The starting design is a 70-residue minibinder that lays three helices against the loops of an archaeal DUF192 domain-containing protein.

Target: MILNKTKNIVITAEMRVCRSIPSKLRGLMFSRKITDTGLVFVFDKAERRGLHMLFVFFPIDLVFLDNRKRIIEIKEHFLPFTVYYPREKAKYVLELPDGAVKRSGTEIGDFIMF

Starting design: DDEEERRFLEEILEWALERERNARSEEERAVFRAVAGSLRAQLAGDDRLAERYQREAYRNFLEWRRARAQ

This is the structural model for those sequences.
């Protein structure tokens, strides 16, 4: 599960961890809409990484974490066929069901557990 | 950082322009035309226009998907 530790609320019941290069490249590409599953992208170091939705056909929420799993940036309602270049360097990136951030009351500065 | 962001946007723009040129239907072409419009607006620093194109691209995608299902 992906838990907002600060607010003590479950964001998603299920998760998929993407550590390997193939799993990170695939992500949600050509997948069905996620509803209660989040993807956790684990990187070796914090970097600004551009993201695109060219092959993901439903909106999602993005949450960016530092090395302490503290939320440093949020992009809600990330649309298909768009790109996002984050402002902050992230160690982890969460791809969540559309609206999960709002439904959980999750905000910048909160700590995530997964 | 700004230079890397610009290059990222320009690479996706080139991709979108290629998809627009090679589109096999007007519905498909409309998707990638809107994607290119969004990226041009982002490169120009016009965030409001970029967002309008982003919504247009997604709407055009839904139309394209509907057309292919028939």
């Amino acid at each position: 599960m992906i838990l907002n530790k600060t607010k003590n609320i479950v964001i998603t019941a299920e998760m998929r961890v993407c550590r390997s290069i193939p799993s990170k490249l695939r992500g949600l590409m050509f997948s069905r809409k996620i509803t209660d599953t989040g993807l956790v992208f684990v990187f070796d170091k914090a970097e600004r990484r551009g993201l695109h939705m060219l092959f993901v056909f439903f909106p999602i929420d993005l949450v960016f974490l530092d090395n302490r799993k503290r939320i440093i940036e949020i992009k809600e309602h990330f649309l298909p066929f768009t790109v996002y270049y984050p402002r902050e360097k992230a160690k982890y990136v969460l791809e969540l069901p559309d609206g999960a951030v709002k439904r959980s009351g999750t905000e910048i500065g909160d700590f995530i557990m997964f | 950082d700004d230079e890397e962001e610009r290059r990222f946007l320009e690479e996706i723009l080139e991709w979108a322009l290629e998809r627009e040129r090679n589109a096999r239907s007007e519905e498909e072409r409309a998707v990638f035309r809107a994607v290119a419009g969004s990226l041009r607006a982002q490169l120009a620093g016009d965030d409001r226009l970029a967002e309008r194109y982003q919504r247009e691209a997604y709407r055009n995608f839904l139309e394209w998907r509907r057309a292919r299902a028939q």

On binder helix 1, F8 rests against target G50, L51, V83 and Y85, while I12 and W15 together cover target L54, F55 and V83. Binder D1 and E5 form salt bridges with target R48. Helix 2 sets V31, F32 and V35 against target F81, and L39 against target V83. Helix 3 adds contacts through Q54, Y58 and F61.

All structures and binding effects described here are computed predictions, not laboratory measurements. Mutations are always in the binder, and each variant is built on and compared with the reference, the best design so far.

## Variant 1: F8I

Problem: Is binding gained or reduced with F8I?

Solution: Predicted binding is greatly reduced. The F8 ring lies against target G50, L51, V83 and Y85, and the isoleucine variant cannot be placed reliably. Glycine leaves backbone exposed, which may suit a flat ring better than a branched chain.

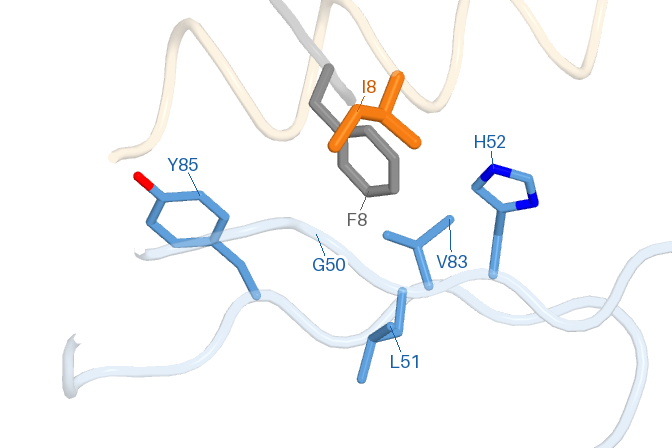
F8I near target G50, L51, V83 and Y85, with the old side chain gray, the new one orange and target residues blue. Dashes in these pictures mark polar contacts in a single prediction; some don't hold up in repeat predictions, and the text doesn't count them.

## Variant 2: E5D+F8M

Problem: Does E5D+F8M compromise binding relative to the reference?

Solution: Yes, severely in the prediction, which yields no trustworthy pose. Aspartate shortens the side chain that reaches target R48 and Y85, while methionine removes the ring at position 8. Either helix 1 change could be responsible.

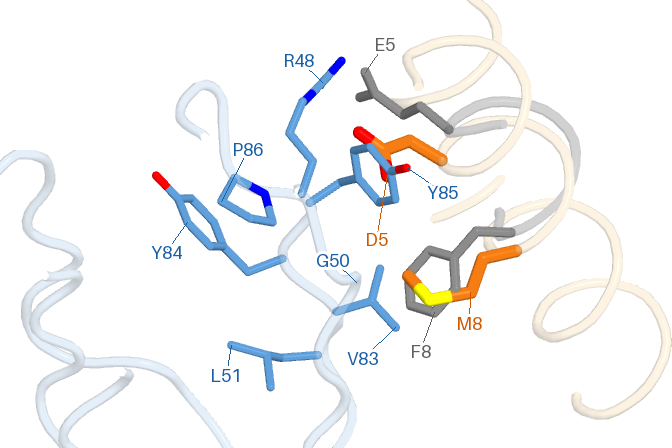
E5D+F8M laid onto the reference pose, near target R48, G50, L51, V83 and Y85.

## Variant 3: Y58F

Problem: Does Y58F leave the target bound more firmly than the reference does?

Solution: No, it is predicted to be held less firmly. Y58 on helix 3 contacts target P59, L79 and P80. Phenylalanine removes only the hydroxyl, so that group seems useful, but the old contacts do not show why and the new pose is uncertain.

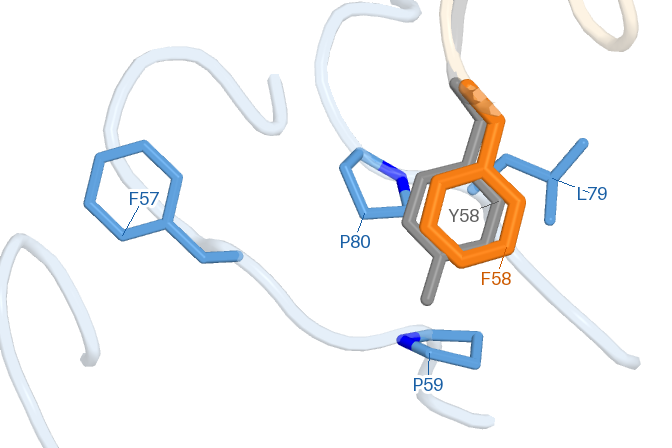
Y58F beside target F57, P59, L79 and P80.

## Variant 4: E4W

Problem: Does E4W hurt binding?

Solution: Yes, it badly hurts modelled binding. E4 on helix 1 only grazes target Y85, yet tryptophan leaves the binder without a dependable placement. This edge of the interface may accommodate a bulky ring poorly, or may favor an acidic group.

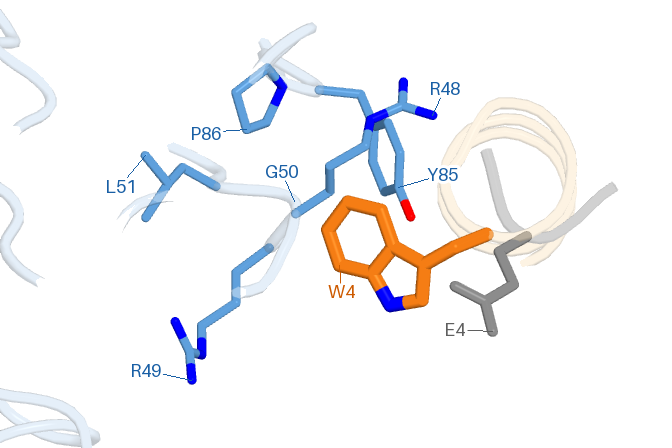
E4W laid onto the reference pose, near target R48, R49, G50 and Y85.

## Variant 5: F8S

Problem: Does F8S bring a gain or a reduction in binding?

Solution: A large predicted reduction, with no clear docking position. Small, polar serine probably cannot cover target G50, L51, V83 and Y85 as F8 does. Since isoleucine also fares poorly, shape seems to matter along with hydrophobicity.

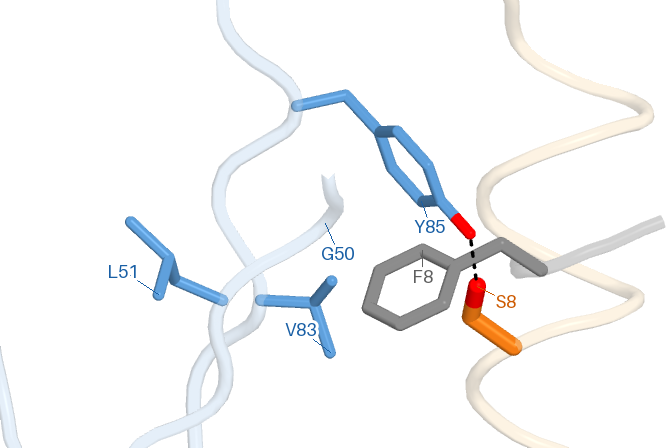
F8S beside target G50, L51, V83 and Y85.

## Variant 6: E4W+L9I

Problem: Is binding compromised by E4W+L9I?

Solution: Yes, computed binding falls sharply and the pose is unresolved. On the reference's helix 1, E4 brushes target Y85 and L9 brushes target V83. E4W is already damaging alone, so this shows only that L9I does not rescue it.

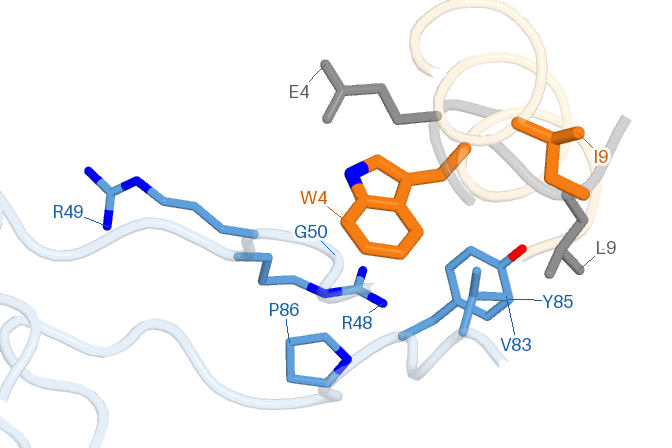
E4W+L9I near target R48, G50, V83 and Y85.

## Variant 7: E5T

Problem: Is the target held more firmly with E5T?

Solution: No, far less firmly in the prediction. Binder E5 pairs with target R48 and leans on target Y85. Threonine may be too short to reach either, and its branching suits helices poorly, though no reliable structure confirms this.

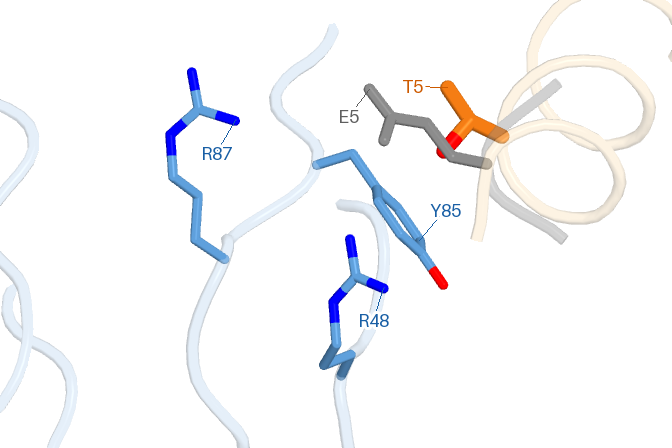
E5T near target R48, Y85 and R87.

## Variant 8: E5M+Y58F

Problem: Does binding suffer with E5M+Y58F?

Solution: Yes, it is expected to weaken, and the placement is doubtful. Methionine cannot keep the salt bridge to target R48, and position 58 loses its hydroxyl near target P59, L79 and P80. Y58F alone gives a similar setback, leaving the effect of E5M unclear.

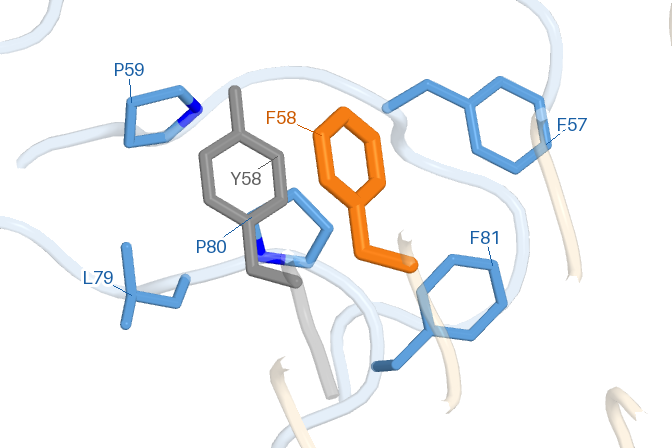
The Y58F mutation beside target F57, P59, L79, P80 and F81.

## Variant 9: E4I+F8M

Problem: Is binding gained or reduced with E4I+F8M?

Solution: Modelled binding is much reduced, with no credible pose. The pair puts a hydrophobic branch near target Y85 and takes the ring away from target G50, L51, V83 and Y85. The effects cannot be separated, although the loss fits the earlier replacements of binder F8.

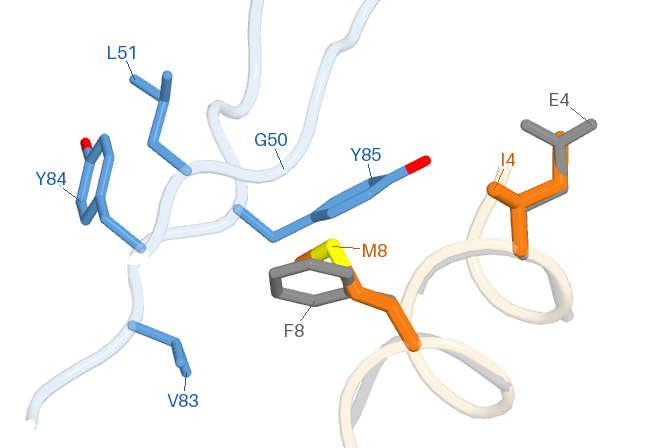
E4I+F8M laid onto the reference pose, near target G50, L51, V83 and Y85.

## Variant 10: F61I

Problem: Does F61I compromise binding relative to the reference?

Solution: Yes, it compromises predicted binding. F61 on helix 3 meets the rings of target F57 and F81. Isoleucine is smaller and not aromatic, so it plausibly spans them less well, but its position cannot be established.

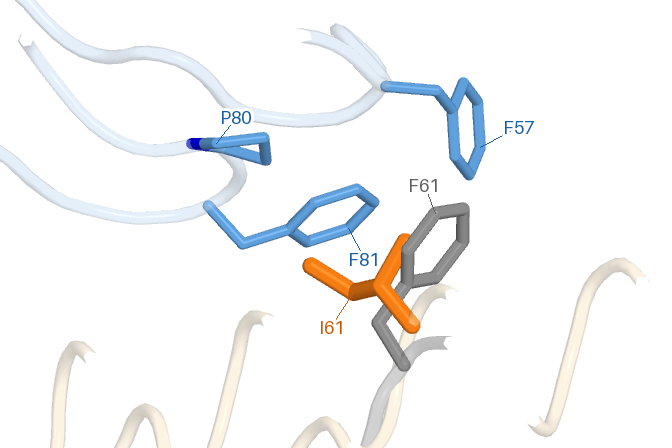
F61I beside target F57, P80 and F81.

## Variant 11: E5K

Problem: Does E5K leave the target more firmly bound?

Solution: Yes, more firmly in the prediction, and this variant becomes the reference. Lysine keeps the contact with target Y85, probably through its long hydrocarbon stem, which threonine lacks. The salt bridges from binder positions 5 and 1 to target R48 both disappear. They thus appear dispensable, though the contacts do not explain the gain.

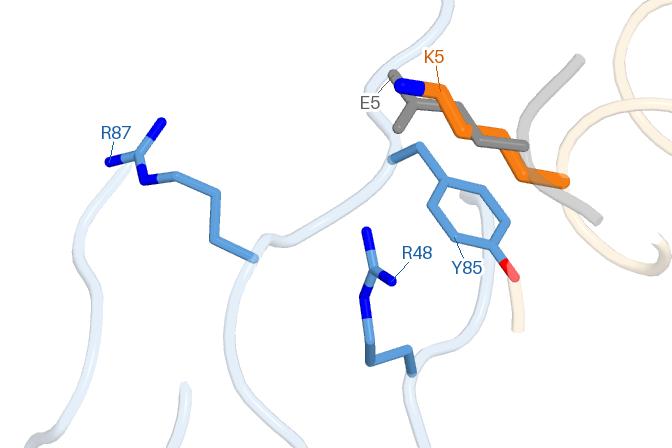
E5K near target R48, Y85 and R87.

## Variant 12: V35S+Q54M

Problem: Does V35S+Q54M hurt binding?

Solution: Yes, computed binding is much weaker and no convincing complex emerges. V35 on helix 2 contacts target F81, and Q54 on helix 3 contacts target T82. A polar serine beside a ring and a nonpolar methionine beside a threonine could each be a poorer match.

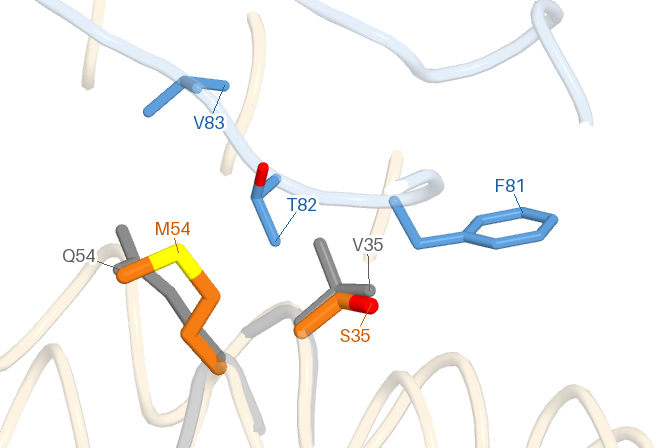
V35S+Q54M laid onto the reference pose, near target F81, T82 and V83.

## Variant 13: E4D

Problem: Does binding rise or fall with E4D?

Solution: It is predicted to rise, so E4D joins E5K in the reference. Aspartate only skims target Y85, just as glutamate does, so the contacts offer no explanation. A short acidic side chain may simply suit this spot near the start of helix 1.

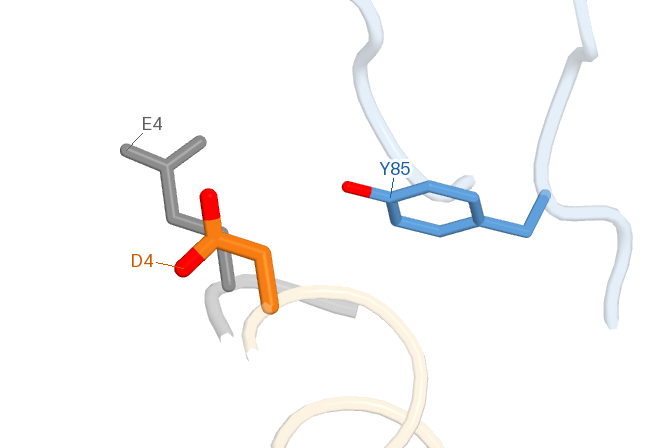
E4D beside target Y85.

## Variant 14: V31A+F61Y

Problem: Is binding compromised by V31A+F61Y?

Solution: Yes, modelled binding is heavily compromised. Both positions lose contact with target F81: binder A31 moves to target F55, and binder Y61 meets target F30, F55 and F57. Binder V35 picks up target L54, while binder I12 and Y58 lose target V83 and P59, respectively. The binder appears to shift to a less favorable seat, which cannot be blamed on either mutation alone.

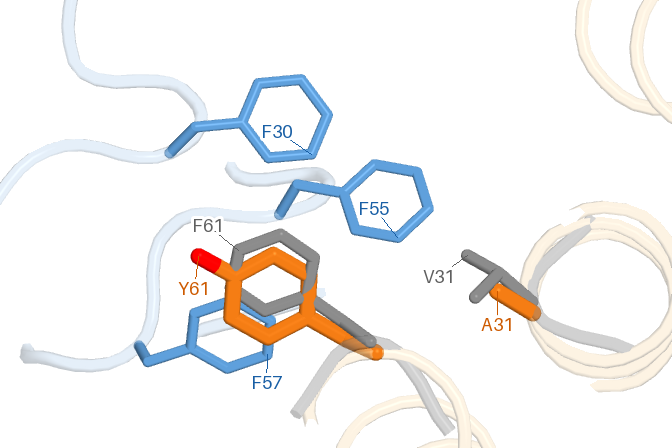
V31A+F61Y near target F30, F55 and F57, with the old binder laid onto the new pose.

## Variant 15: F8Y+A57F

Problem: Does F8Y+A57F give a firmer hold than the reference has?

Solution: No, the predicted hold is far weaker and the pose unreliable. Tyrosine adds a hydroxyl near target G50, L51, V83 and Y85. On helix 3, a large ring replaces A57, which scarcely reaches target F81. Either addition might crowd the interface.

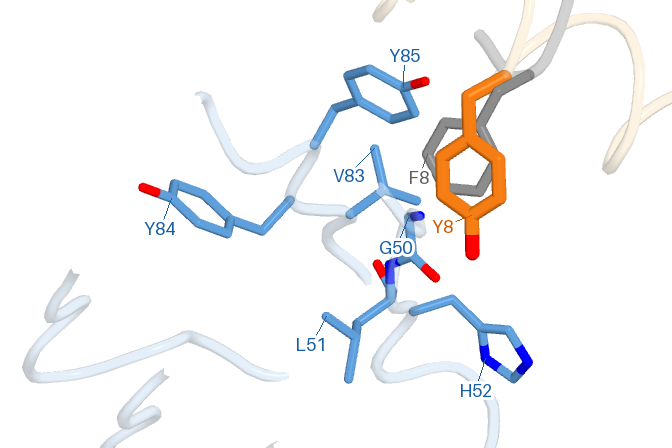
The F8Y mutation beside target G50, L51, H52, V83 and Y85.

## Variant 16: D1E+R55Y

Problem: Does D1E+R55Y hurt binding?

Solution: No, predicted binding is essentially unchanged, and the reference stays. In the current reference, the binder's terminal D1 again forms a salt bridge with target R48, whereas E1 only brushes target R48 and Y85. On helix 3, Y55 settles against target L79, which arginine hardly reaches. A loss and a gain may cancel, or both may matter little.

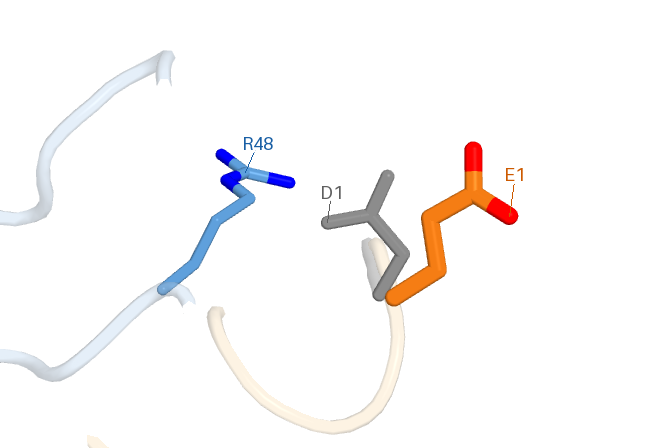
The D1E mutation beside target R48.

## Variant 17: D1E+D4Y

Problem: Is binding gained or reduced with D1E+D4Y?

Solution: Computed binding is sharply reduced, and the binder's position is uncertain. The pair alters the residue bridging to target R48 and adds a ring near target Y85. D4Y is not isolated here, but it is the likelier cause, given the result for E4W and the tolerance of D1E alongside R55Y.

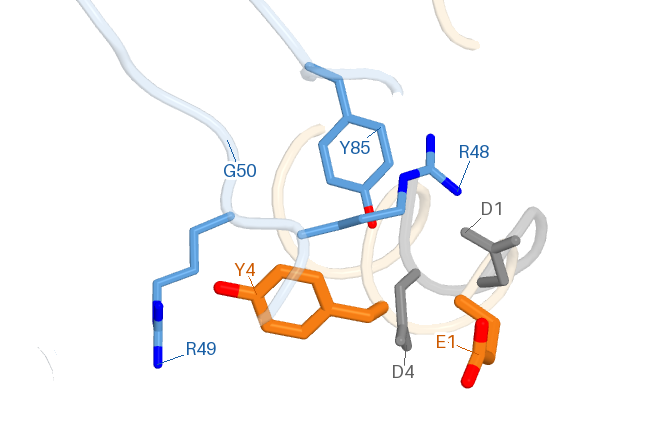
D1E+D4Y near target R48, R49, G50 and Y85.

## Variant 18: Q54E+R55H

Problem: Does Q54E+R55H compromise binding relative to the reference?

Solution: No, it is a predicted improvement, and both mutations are carried forward. On helix 3, E54 keeps the contact with target T82, and H55 rests against target L79 more fully than arginine does. Closer packing or the more negative charge may help, but neither mutation is tested alone.

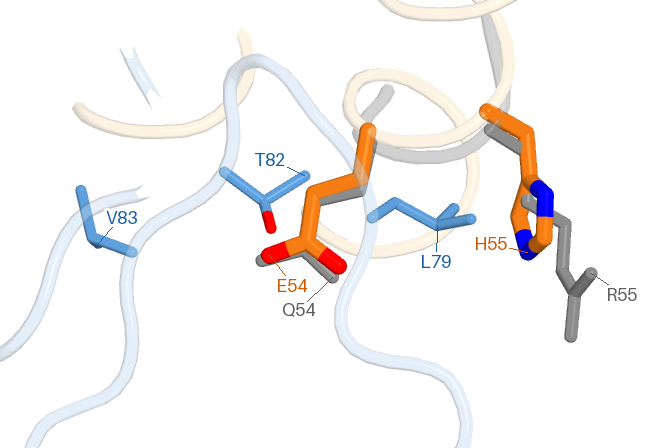
Q54E+R55H beside target L79, T82 and V83.

## Variant 19: L9M+W15I+F32W

Problem: Is the target bound more firmly with L9M+W15I+F32W?

Solution: Yes, more firmly as modelled, and all three mutations are kept. On helix 1, M9 turns a glancing contact with target V83 into close packing, while I15 keeps target L54 but releases target F55. On helix 2, W32 retains target F81 and extends to target L54 and F55. Binder R19 also gains target F55, and binder Y58 loses target P59. The larger ring at 32 may fill space vacated at 15, but the credit belongs to the set.

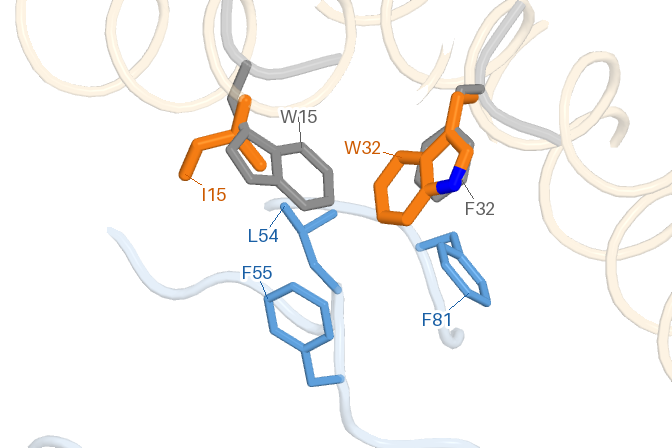
W15I+F32W beside target L54, F55 and F81.

## What the target wants

The best design carries E4D+E5K+L9M+W15I+F32W+Q54E+R55H. It is predicted to bind far better than the start, with a confidently modelled interface.

Final design: DDEDKRRFMEEILEIALERERNARSEEERAVWRAVAGSLRAQLAGDDRLAERYEHEAYRNFLEWRRARAQ

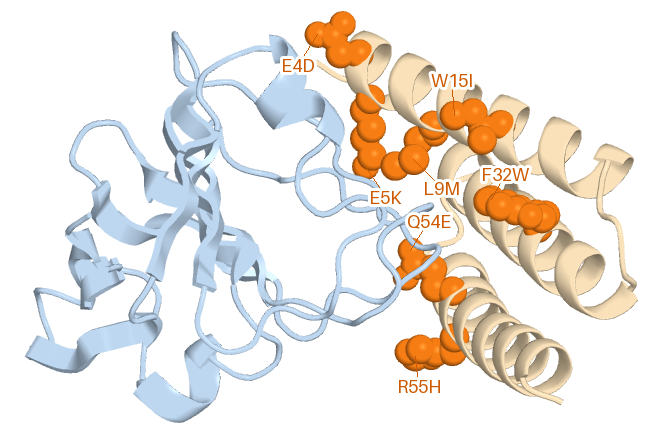
The final complex, with the target pale blue, the binder pale orange and side chains that differ from the start as orange spheres.

The predictions favor a largely hydrophobic face fitted to the target's loops. On helix 1, they favor phenylalanine at 8 over target G50, L51, V83 and Y85, with lysine at 5 alongside target Y85. Nonpolar M9, I12 and I15 extend this surface across target V83 and L54, and salt bridges to target R48 appear optional.

Target F81 is surrounded by binder V31, W32, V35 and F61, and the tryptophan also joins binder R19 against target F55. On helix 3, the predictions prefer phenylalanine at 61 and tyrosine at 58, the latter against target L79 and P80. Binder E54, beside target T82, is supported only together with H55, just as M9, I15 and W32 are supported only as a group.

The predictions argue against replacing binder F8, putting a bulky hydrophobic residue at 4 (where aspartate does best), placing threonine at 5, or removing the hydroxyl at 58. They also disfavor the variants that put smaller or more polar side chains at binder positions 31, 35 and 61, around target F81.